Interviewer: How does an antibody grip a mostly helical surface where tyrosines and aliphatic side chains lie among charged ones? That is the problem posed by this helix-turn-helix XRE-family transcriptional regulator from Termititenax.

The target sequence: MLKTKKWDSAEHFRDEAEITDYLEYVFADSDPKLIARAIGDVVRARGMLTAARHTGLTKAGLYRSLSESGDPKLSTITKVADFLGYRMAFLPKTKSGKRRQAKAA

The starting Fv, with each chain numbered sequentially: VH: QVQLQQSGAELVKPGASVKLSCTPSGFGNSPYLVQWVKQRPEQGLEWIGRILVPLLDTKYDPKFQGKATITADTSSNTAYLQLSSLTSEDTAVYYCASNLVTREERNVAVYWGQGTTVTVSS VL: DIEMTQSPSSLGVSVGEKVTMSCKSSQNLYDSKHKKNSLAWYQQKPGQSPKLLIYWASTRHSGVPDRFTGTGSGTDFTLTISSVKAEDLAVYYCQQTYEKPFTFGAGTKLELK

Backbone model:
């Protein structure tokens, strides 16, 4: 490990609840490249080598695909979610609320 | 415990740019949001945008697109608001405000800086 | 974008009076995930930064006196001060935190007679 001081959120999650809240916020509110980086932060916090063994993917491949410049395959995301103890789901959007309709006037 | 320290007052000319800073302390290394809020005299509060630290993702009110640029430097734990092409309409107090992203009420401004006065004068 | 309308714009009161002020949103602020309304109230005393009073429409922030009460749901919200004190001289702002941009109301200025 280099001696340089750099903020790395992967080193600083306090518990599993913080990880879940971080991922939920980023998934709801960030573009796909930042989502990939956020997943990578969590994988690094849990152990990149362990993740590679669990998913059957190379460590270098995980690092590359879960970076901001990466474009992970759906199969990569599915395997990583399983490693992290999550399942993938579609959640309906509710931004406009239930009472939204065009004004009659 | 959590404190947001903002940079000092700015007196600037029309057409110039200014960069304001906001340095949180007390969050430790937990992820947090920094929001920027403008207050003109007699005009109330306007939400400018926010940045997620450390991911550096930003969101803006569309009417501040092109006027405001929000950045952060994770090595110094400092967020910035840059205002460009200044006019008299930009004369205001600018607040940073914050909360932990891990809170359900994360978008609420729980902690506030002291404000930075920007005066654009001819 | 959600418009927030506060009324009245200003209010003159005596110490000890009960005060109510209104905040109305152009859209429903109910967050079905959290089962709460995404509405906050702030107090700004002269020369000071805003301070959070209430979030989720009715939850008092730590250290806020219990004379401050938030009520309402959907699009209609009320801040009540049960017995005004001299230190309550301020402008009160509501803010929706339902969707970006997180817009504020224009404020209600509380003035003591």
């Amino acid at each position: 490990m280099l001696k340089t001081k750099k903020w790395d959120s992967a080193e600083h999650f306090r518990d599993e609840a913080e990880i879940t809240d971080y991922l939920e916020y980023v998934f709801a509110d960030s573009d796909p490249k930042l989502i990939a980086r956020a997943i990578g932060d969590v994988v690094r916090a849990r152990g990149m080598l362990t993740a590679a063994r669990h998913t059957g993917l190379t460590k270098a491949g995980l690092y590359r695909s879960l970076s901001e410049s990466g474009d992970p395959k759906l199969s990569t995301i599915t395997k990583v979610a399983d490693f992290l103890g999550y399942r993938m789901a579609f959640l309906p959007k509710t931004k406009s609320g239930k009472r939204r309709q065009a004004k009659a006037a | 415990q959590v404190q947001l320290q903002q940079s000092g007052a700015e007196l600037v000319k029309p057409g110039a740019s200014v960069k304001l800073s906001c340095t949180p302390s007390g969050f430790g290394n937990s992820p947090y949001l920094v929001q920027w809020v403008k207050q003109r005299p007699e005009q109330g509060l306007e939400w400018i945008g926010r940045i997620l630290v450390p991911l550096l993702d930003t969101k803006y009110d569309p009417k501040f697109q092109g006027k405001a640029t929000i950045t952060a430097d994770t090595s110094s734990n400092t967020a910035y608001l840059q205002l460009s092409s200044l006019t008299s309409e930009d004369t205001a107090v600018y607040y940073c405000a914050s909360n932990l992203v891990t809170r359900e009420e994360r978008n609420v401004a729980v902690y506030w800086g002291q404000g930075t006065t920007v005066t654009v004068s001819s | 974008d959600i418009e927030m309308t506060q009324s009245p714009s200003s209010l003159g009161v005596s110490v000890g009076e009960k005060v109510t002020m209104s905040c109305k949103s152009s859209q429903n602020l109910y967050d079905s995930k959290h089962k709460k309304n995404s509405l906050a109230w702030y107090q700004q005393k002269p020369g000071q930064s805003p301070k959070l009073l209430i979030y989720w429409a009715s939850t008092r922030h730590s250290g806020v006196p219990d004379r401050f009460t938030g009520t309402g749901s959907g699009t209609d919200f009320t801040l009540t001060i049960s017995s005004v004190k001299a230190e309550d001289l301020a402008v009160y702002y509501c803010q929706q935190t339902y969707e970006k941009p997180f817009t504020f109301g224009a404020g209600t200025k509380l003035e003591l007679k």

Designer: It has to cover nonpolar groups while giving nearby charges suitable partners. At the start, heavy Leu33, Leu52, Val101 and Arg106 gather around target Tyr25, while heavy Arg50 and light Lys100 pair with target Asp29. All structures and outcomes here are computed, with no experimental confirmation.

Interviewer: What does heavy L55Y do in CDR-H2?

Designer: It underperforms in silico. Heavy Leu55 rests against target Val26, Leu34 and Arg37, whereas the tyrosine variant has no reliable pose. The ring may be too bulky for this patch, so leucine stays.

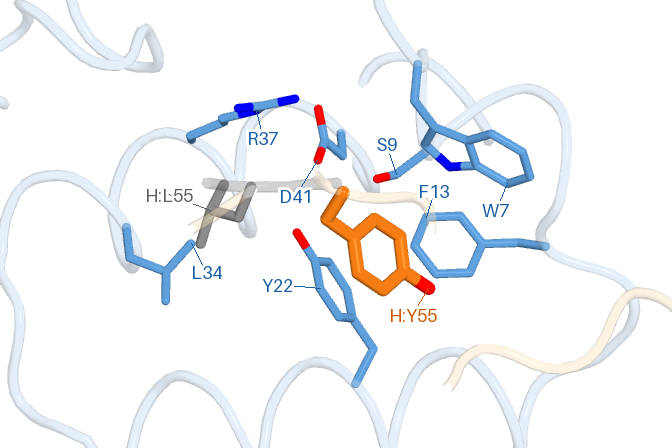
Heavy L55Y near target Tyr22, Leu34 and Arg37, with the old side chain gray, the new one orange and target residues blue. Throughout, dashed lines are the polar contacts of just the one model drawn; a bond that most other predictions lack is treated as absent in the text.

Interviewer: And heavy N29L, in CDR-H1?

Designer: Predicted affinity is about the same. Heavy Asn29 touches target Trp7 and hydrogen-bonds to His12, while leucine finds no lasting partner. Those contacts seem to contribute little, and the parent is retained.

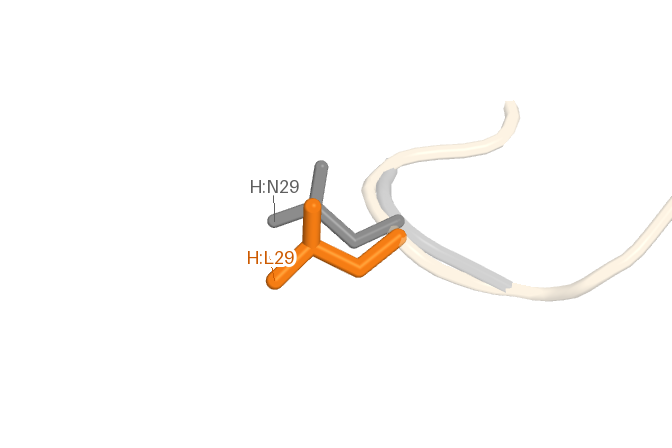
Heavy N29L, with the old binder laid onto the new pose and no target residue close enough to draw.

Interviewer: How about heavy L100Y, in CDR-H3?

Designer: Predicted affinity increases greatly. Heavy Leu100 has no stable contact, but tyrosine lies against target Arg14. An aromatic face can attract arginine's flat, charged end, a plausible source of the gain. The pose shifts, giving up contacts with target Trp7, Glu18 and Ser30. This variant becomes the parent.

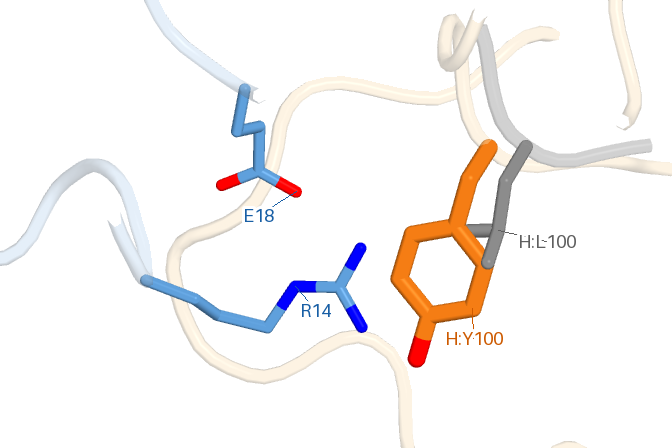
Heavy L100Y beside target Arg14 and Glu18.

Interviewer: What happens with heavy R50I/L55F, both in CDR-H2?

Designer: The modelled interaction gets much weaker. Heavy Arg50 hydrogen-bonds to target Tyr25, which isoleucine fails to engage. Heavy Leu55 now nestles among target Tyr22, Val26, Leu34 and Ala38, its backbone bonding to Arg37, whereas phenylalanine only grazes Tyr22 and Arg37. The pose moves, and light Lys33 leaves target Glu24. Either change could be responsible, and neither is kept.

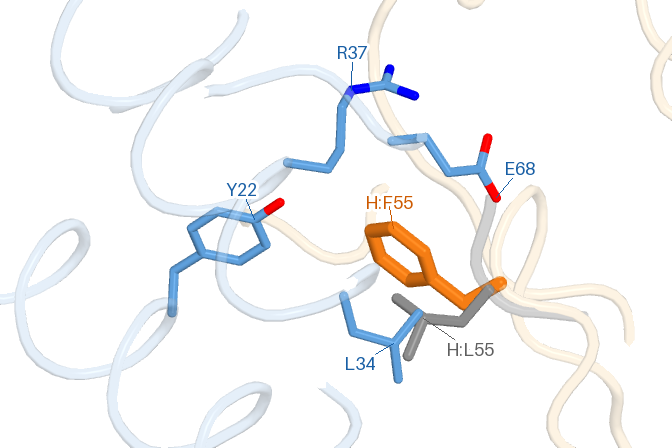
Heavy L55F near target Tyr22, Leu34 and Arg37, with the old binder laid onto the new pose.

Interviewer: In the same loop, what about heavy D57P?

Designer: It is expected to hurt badly. Heavy Asp57 sits against target Leu34, while proline merely brushes target Asp29. The binder shifts, and light Lys33 again loses target Glu24. Proline removes a polar group and constrains the backbone, either of which might unsettle the loop. Aspartate stays.

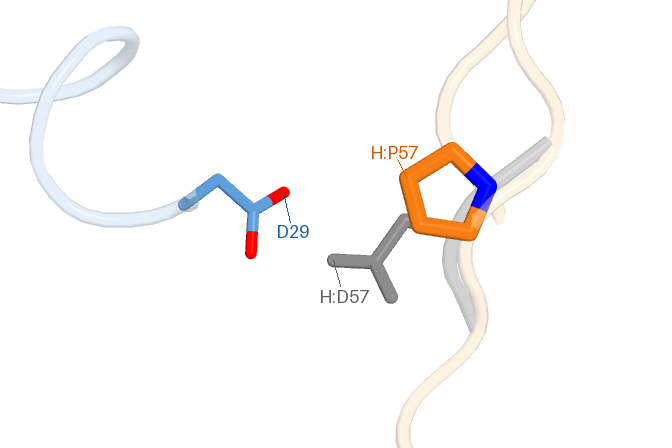
Heavy D57P near target Asp29, with the old binder laid onto the new pose.

Interviewer: How does heavy Y100I compare with the parent?

Designer: Predicted affinity is far lower. Isoleucine loses the hold heavy Tyr100 has on target Arg14, and the contact between light Lys33 and target Glu24 goes too. Both leucine and isoleucine fail to engage here, suggesting that a ring matters more than hydrophobicity alone. Tyrosine is retained.

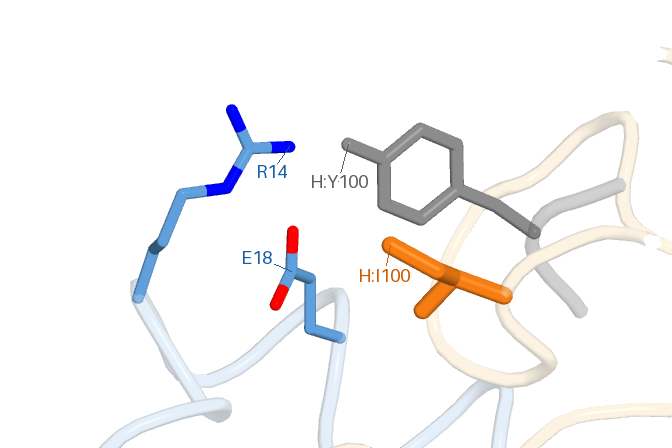
Heavy Y100I beside target Arg14 and Glu18.

Interviewer: And heavy T102K, further along CDR-H3?

Designer: Predicted affinity decreases. Heavy Thr102 skims target Arg14 and Asp21, whereas lysine reaches target Glu18. That looks like a good charge match, but no salt bridge appears, the pose shifts and light Lys33 parts from target Glu24. The new contact may not repay that disturbance, and threonine stays.

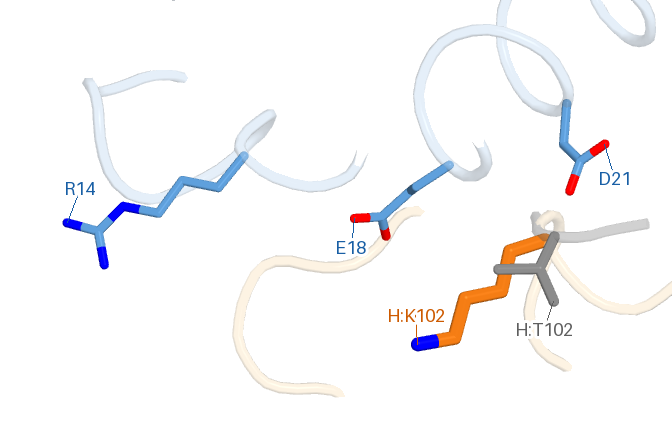
Heavy T102K among target Arg14, Glu18 and Asp21.

Interviewer: What comes of heavy L55I/Y100F?

Designer: This variant outperforms the parent in silico. Heavy Ile55 keeps target Val26, Leu34, Arg37 and Ala38 as neighbors, though leucine's Tyr22 contact and backbone bond to Arg37 are gone. Heavy Phe100 still meets target Arg14, so that contact needs no hydroxyl. The pose adjusts, bringing heavy Asn107 against target Tyr25. Neither change can be credited alone, and both carry forward in the new parent.

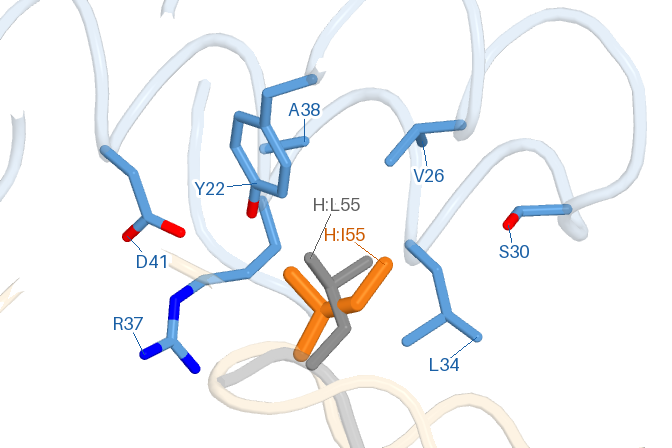
Heavy L55I among target Tyr22, Val26, Leu34, Arg37 and Ala38.

Interviewer: On the other chain, what does light S32A do in CDR-L1?

Designer: Predicted affinity is essentially unchanged. Serine and alanine both just graze Thr94, in a loop near the target's C-terminus. The hydroxyl appears to add little, and the parent stands.

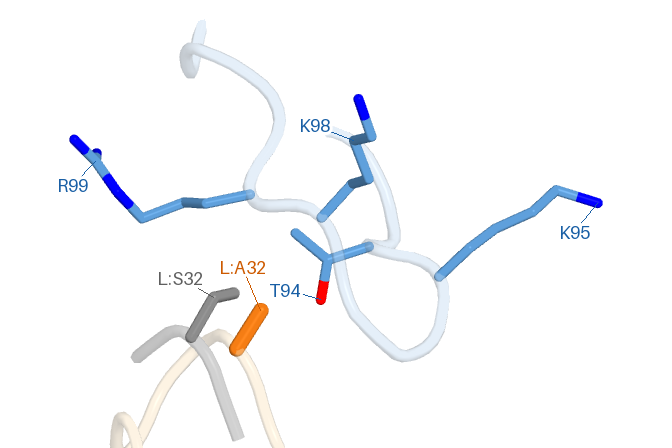
Light S32A near target Thr94, Lys95 and Lys98.

Interviewer: And heavy P31F/L52I, spanning CDR-H1 and CDR-H2?

Designer: The variant severely underperforms in silico. In the parent, heavy Pro31 fits against target Phe13, Glu18 and Tyr22, and heavy Leu52 against target Tyr25. With both replaced, no dependable pose emerges. The larger ring might crowd its site, or isoleucine's branching might fit poorly, but their effects cannot be separated. Both changes are dropped.

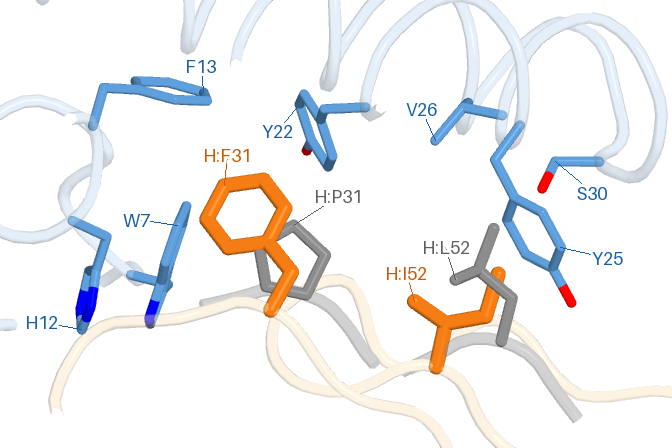
Heavy P31F/L52I near target Phe13, Tyr22 and Tyr25.

Interviewer: What about light Y98I, in CDR-L3?

Designer: It is expected neither to help nor to hurt. Light Tyr98 has only a glancing contact with target Lys95, and isoleucine has none that persists. A salt bridge appears between heavy Arg103 and target Glu24, without evident benefit. The parent is kept.

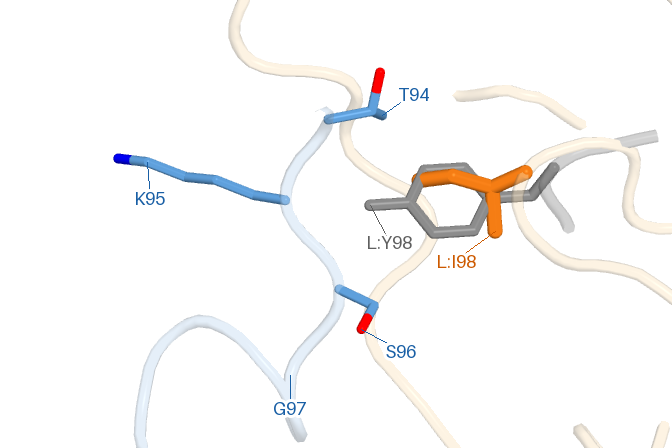
Light Y98I near target Thr94, Lys95 and Ser96.

Interviewer: And its neighbor, light E99K?

Designer: The modelled interaction is about as strong as before. Glutamate has no regular partner, and lysine only brushes target Ser96. Charge probably matters little this far out on the rim, and the change is not adopted.

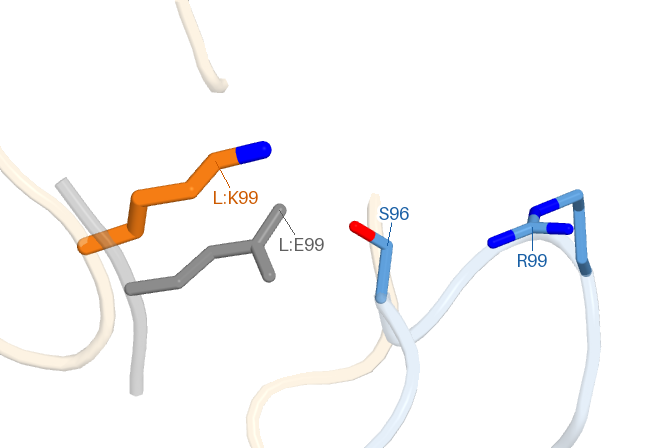
Light E99K near target Ser96 and Arg99.

Interviewer: How does heavy D57W fare?

Designer: Predicted affinity decreases sharply. In this parent, heavy Asp57 hydrogen-bonds to target Ser30 and touches Leu34. Tryptophan spreads across target Tyr25, Asp29, Ser30 and Leu34, but lacks that bond. The pose shifts, and heavy Arg106 and light Lys33 gain salt bridges to target Asp21, while CDR-H1 loses contacts with target His12, Phe13 and Glu18. The extra bulk seems to displace the binder, so aspartate stays.

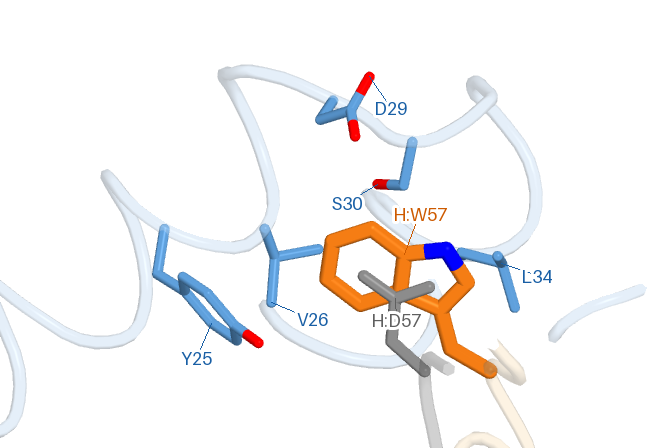
Heavy D57W among target Tyr25, Asp29, Ser30 and Leu34.

Interviewer: And heavy D57A?

Designer: Predicted affinity is much lower here too. Alanine holds neither target Ser30 nor Leu34, and the binder adopts a different pose. Size alone therefore cannot explain this position. Aspartate's shape and polarity together probably help seat the loop, and it remains.

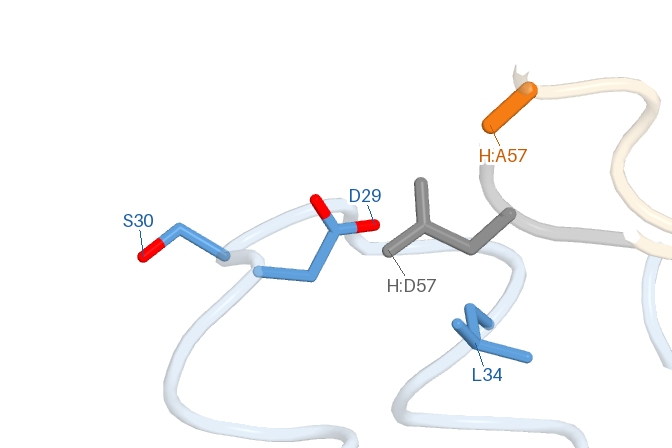
Heavy D57A near target Asp29, Ser30 and Leu34.

Interviewer: What does heavy R106L do in CDR-H3?

Designer: It performs on a par with the parent in silico. Both side chains lie against target Tyr25, suggesting that this contact needs no positive charge. Heavy Asn107 loses Tyr25, and heavy Glu104 approaches the like-charged target Asp21, with no clear net cost. Arginine is retained.

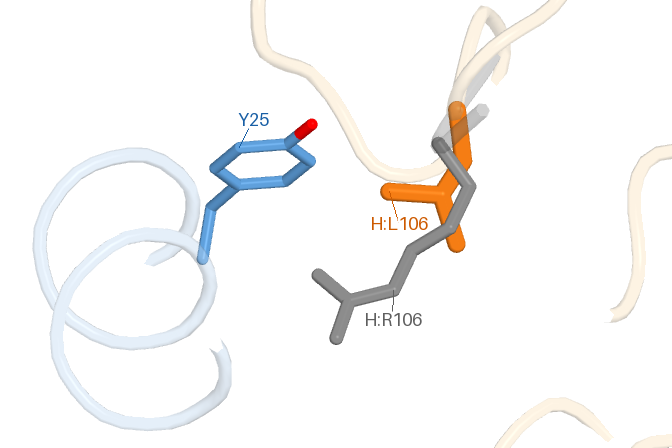
Heavy R106L beside target Tyr25.

Interviewer: How about light S32Q?

Designer: Predicted affinity holds level. Glutamine, like serine, only skims target Thr94. Light Gln27 picks up a contact with target Lys98, but that apparently adds little, and the parent stands.

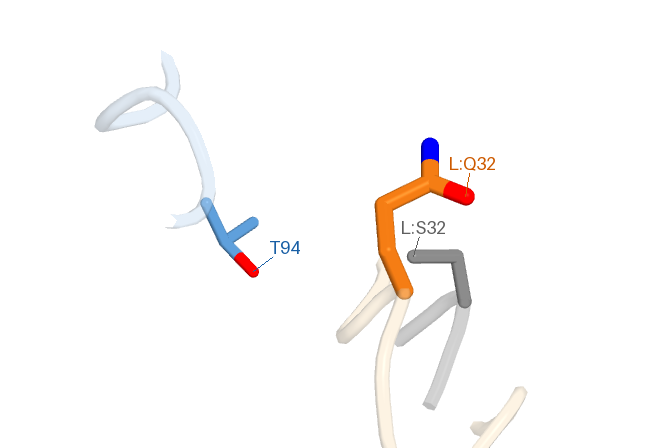
Light S32Q near target Thr94.

Interviewer: What happens with heavy I55Y?

Designer: The modelled interaction becomes far weaker. Tyrosine hydrogen-bonds to target Tyr22 and Asp41 and still touches Leu34 and Arg37, but gives up isoleucine's contacts with Val26 and Ala38. As the pose shifts, heavy Pro54 gains target Trp7, while heavy Ser30, Pro31 and Asp57 lose their respective links to target Glu18, Phe13 and Ser30. The ring seems to win its hydrogen bonds at the expense of the wider fit. Isoleucine stays.

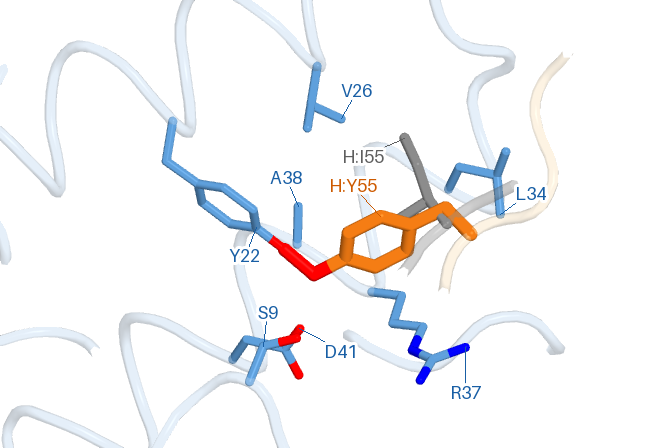
Heavy I55Y among target Tyr22, Val26, Leu34, Arg37, Ala38 and Asp41.

Interviewer: And light S32Y?

Designer: Predicted affinity hardly moves. Tyrosine loses serine's faint touch on target Thr94 and finds no stable replacement. Alanine, glutamine and tyrosine all behave like serine, so this position appears peripheral. The parent is kept.

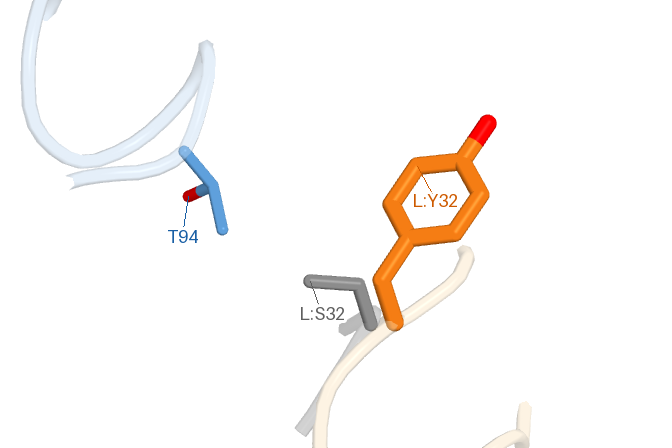
Light S32Y near target Thr94.

Interviewer: Which design comes out best overall?

Designer: The heavy L55I/Y100F variant, which differs from the start by heavy L55I/L100F. Its predicted affinity is far higher than the starting design's, though confidence in the modelled interface is only moderate.

Its sequence: VH: QVQLQQSGAELVKPGASVKLSCTPSGFGNSPYLVQWVKQRPEQGLEWIGRILVPILDTKYDPKFQGKATITADTSSNTAYLQLSSLTSEDTAVYYCASNFVTREERNVAVYWGQGTTVTVSS VL: DIEMTQSPSSLGVSVGEKVTMSCKSSQNLYDSKHKKNSLAWYQQKPGQSPKLLIYWASTRHSGVPDRFTGTGSGTDFTLTISSVKAEDLAVYYCQQTYEKPFTFGAGTKLELK

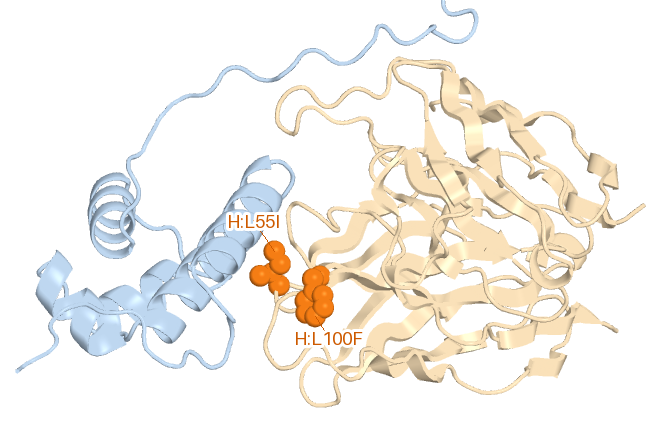
The final complex, with the target pale blue, the binder pale orange and side chains that differ from the start as orange spheres.

Interviewer: What does this target want from a binder?

Designer: The predictions favor an aromatic ring at heavy 100 against target Arg14, a branched aliphatic side chain at heavy 55 against target Val26, Leu34, Arg37 and Ala38, and aspartate at heavy 57 beside target Ser30 and Leu34.

Around these, the modelled interface uses heavy Pro31 against target Phe13, Glu18 and Tyr22, and a largely nonpolar cluster including heavy Leu33, Leu52 and Val101 around target Tyr25. Heavy Arg50, heavy Arg103 and light Lys33 pair with target Asp29, Asp21 and Glu24, respectively, and light Lys100 also meets target Asp29. None of these supporting residues is changed on its own, so their individual worth is uncertain.

The predictions argue against leucine or isoleucine at heavy 100, tyrosine at heavy 55, lysine at heavy 102, and proline, tryptophan or alanine at heavy 57. Light 32, 98 and 99 appear tolerant but offer no gain. Above all, they favor side chains that fit while preserving the surrounding contacts, since added hydrogen bonds or salt bridges do not by themselves raise predicted affinity.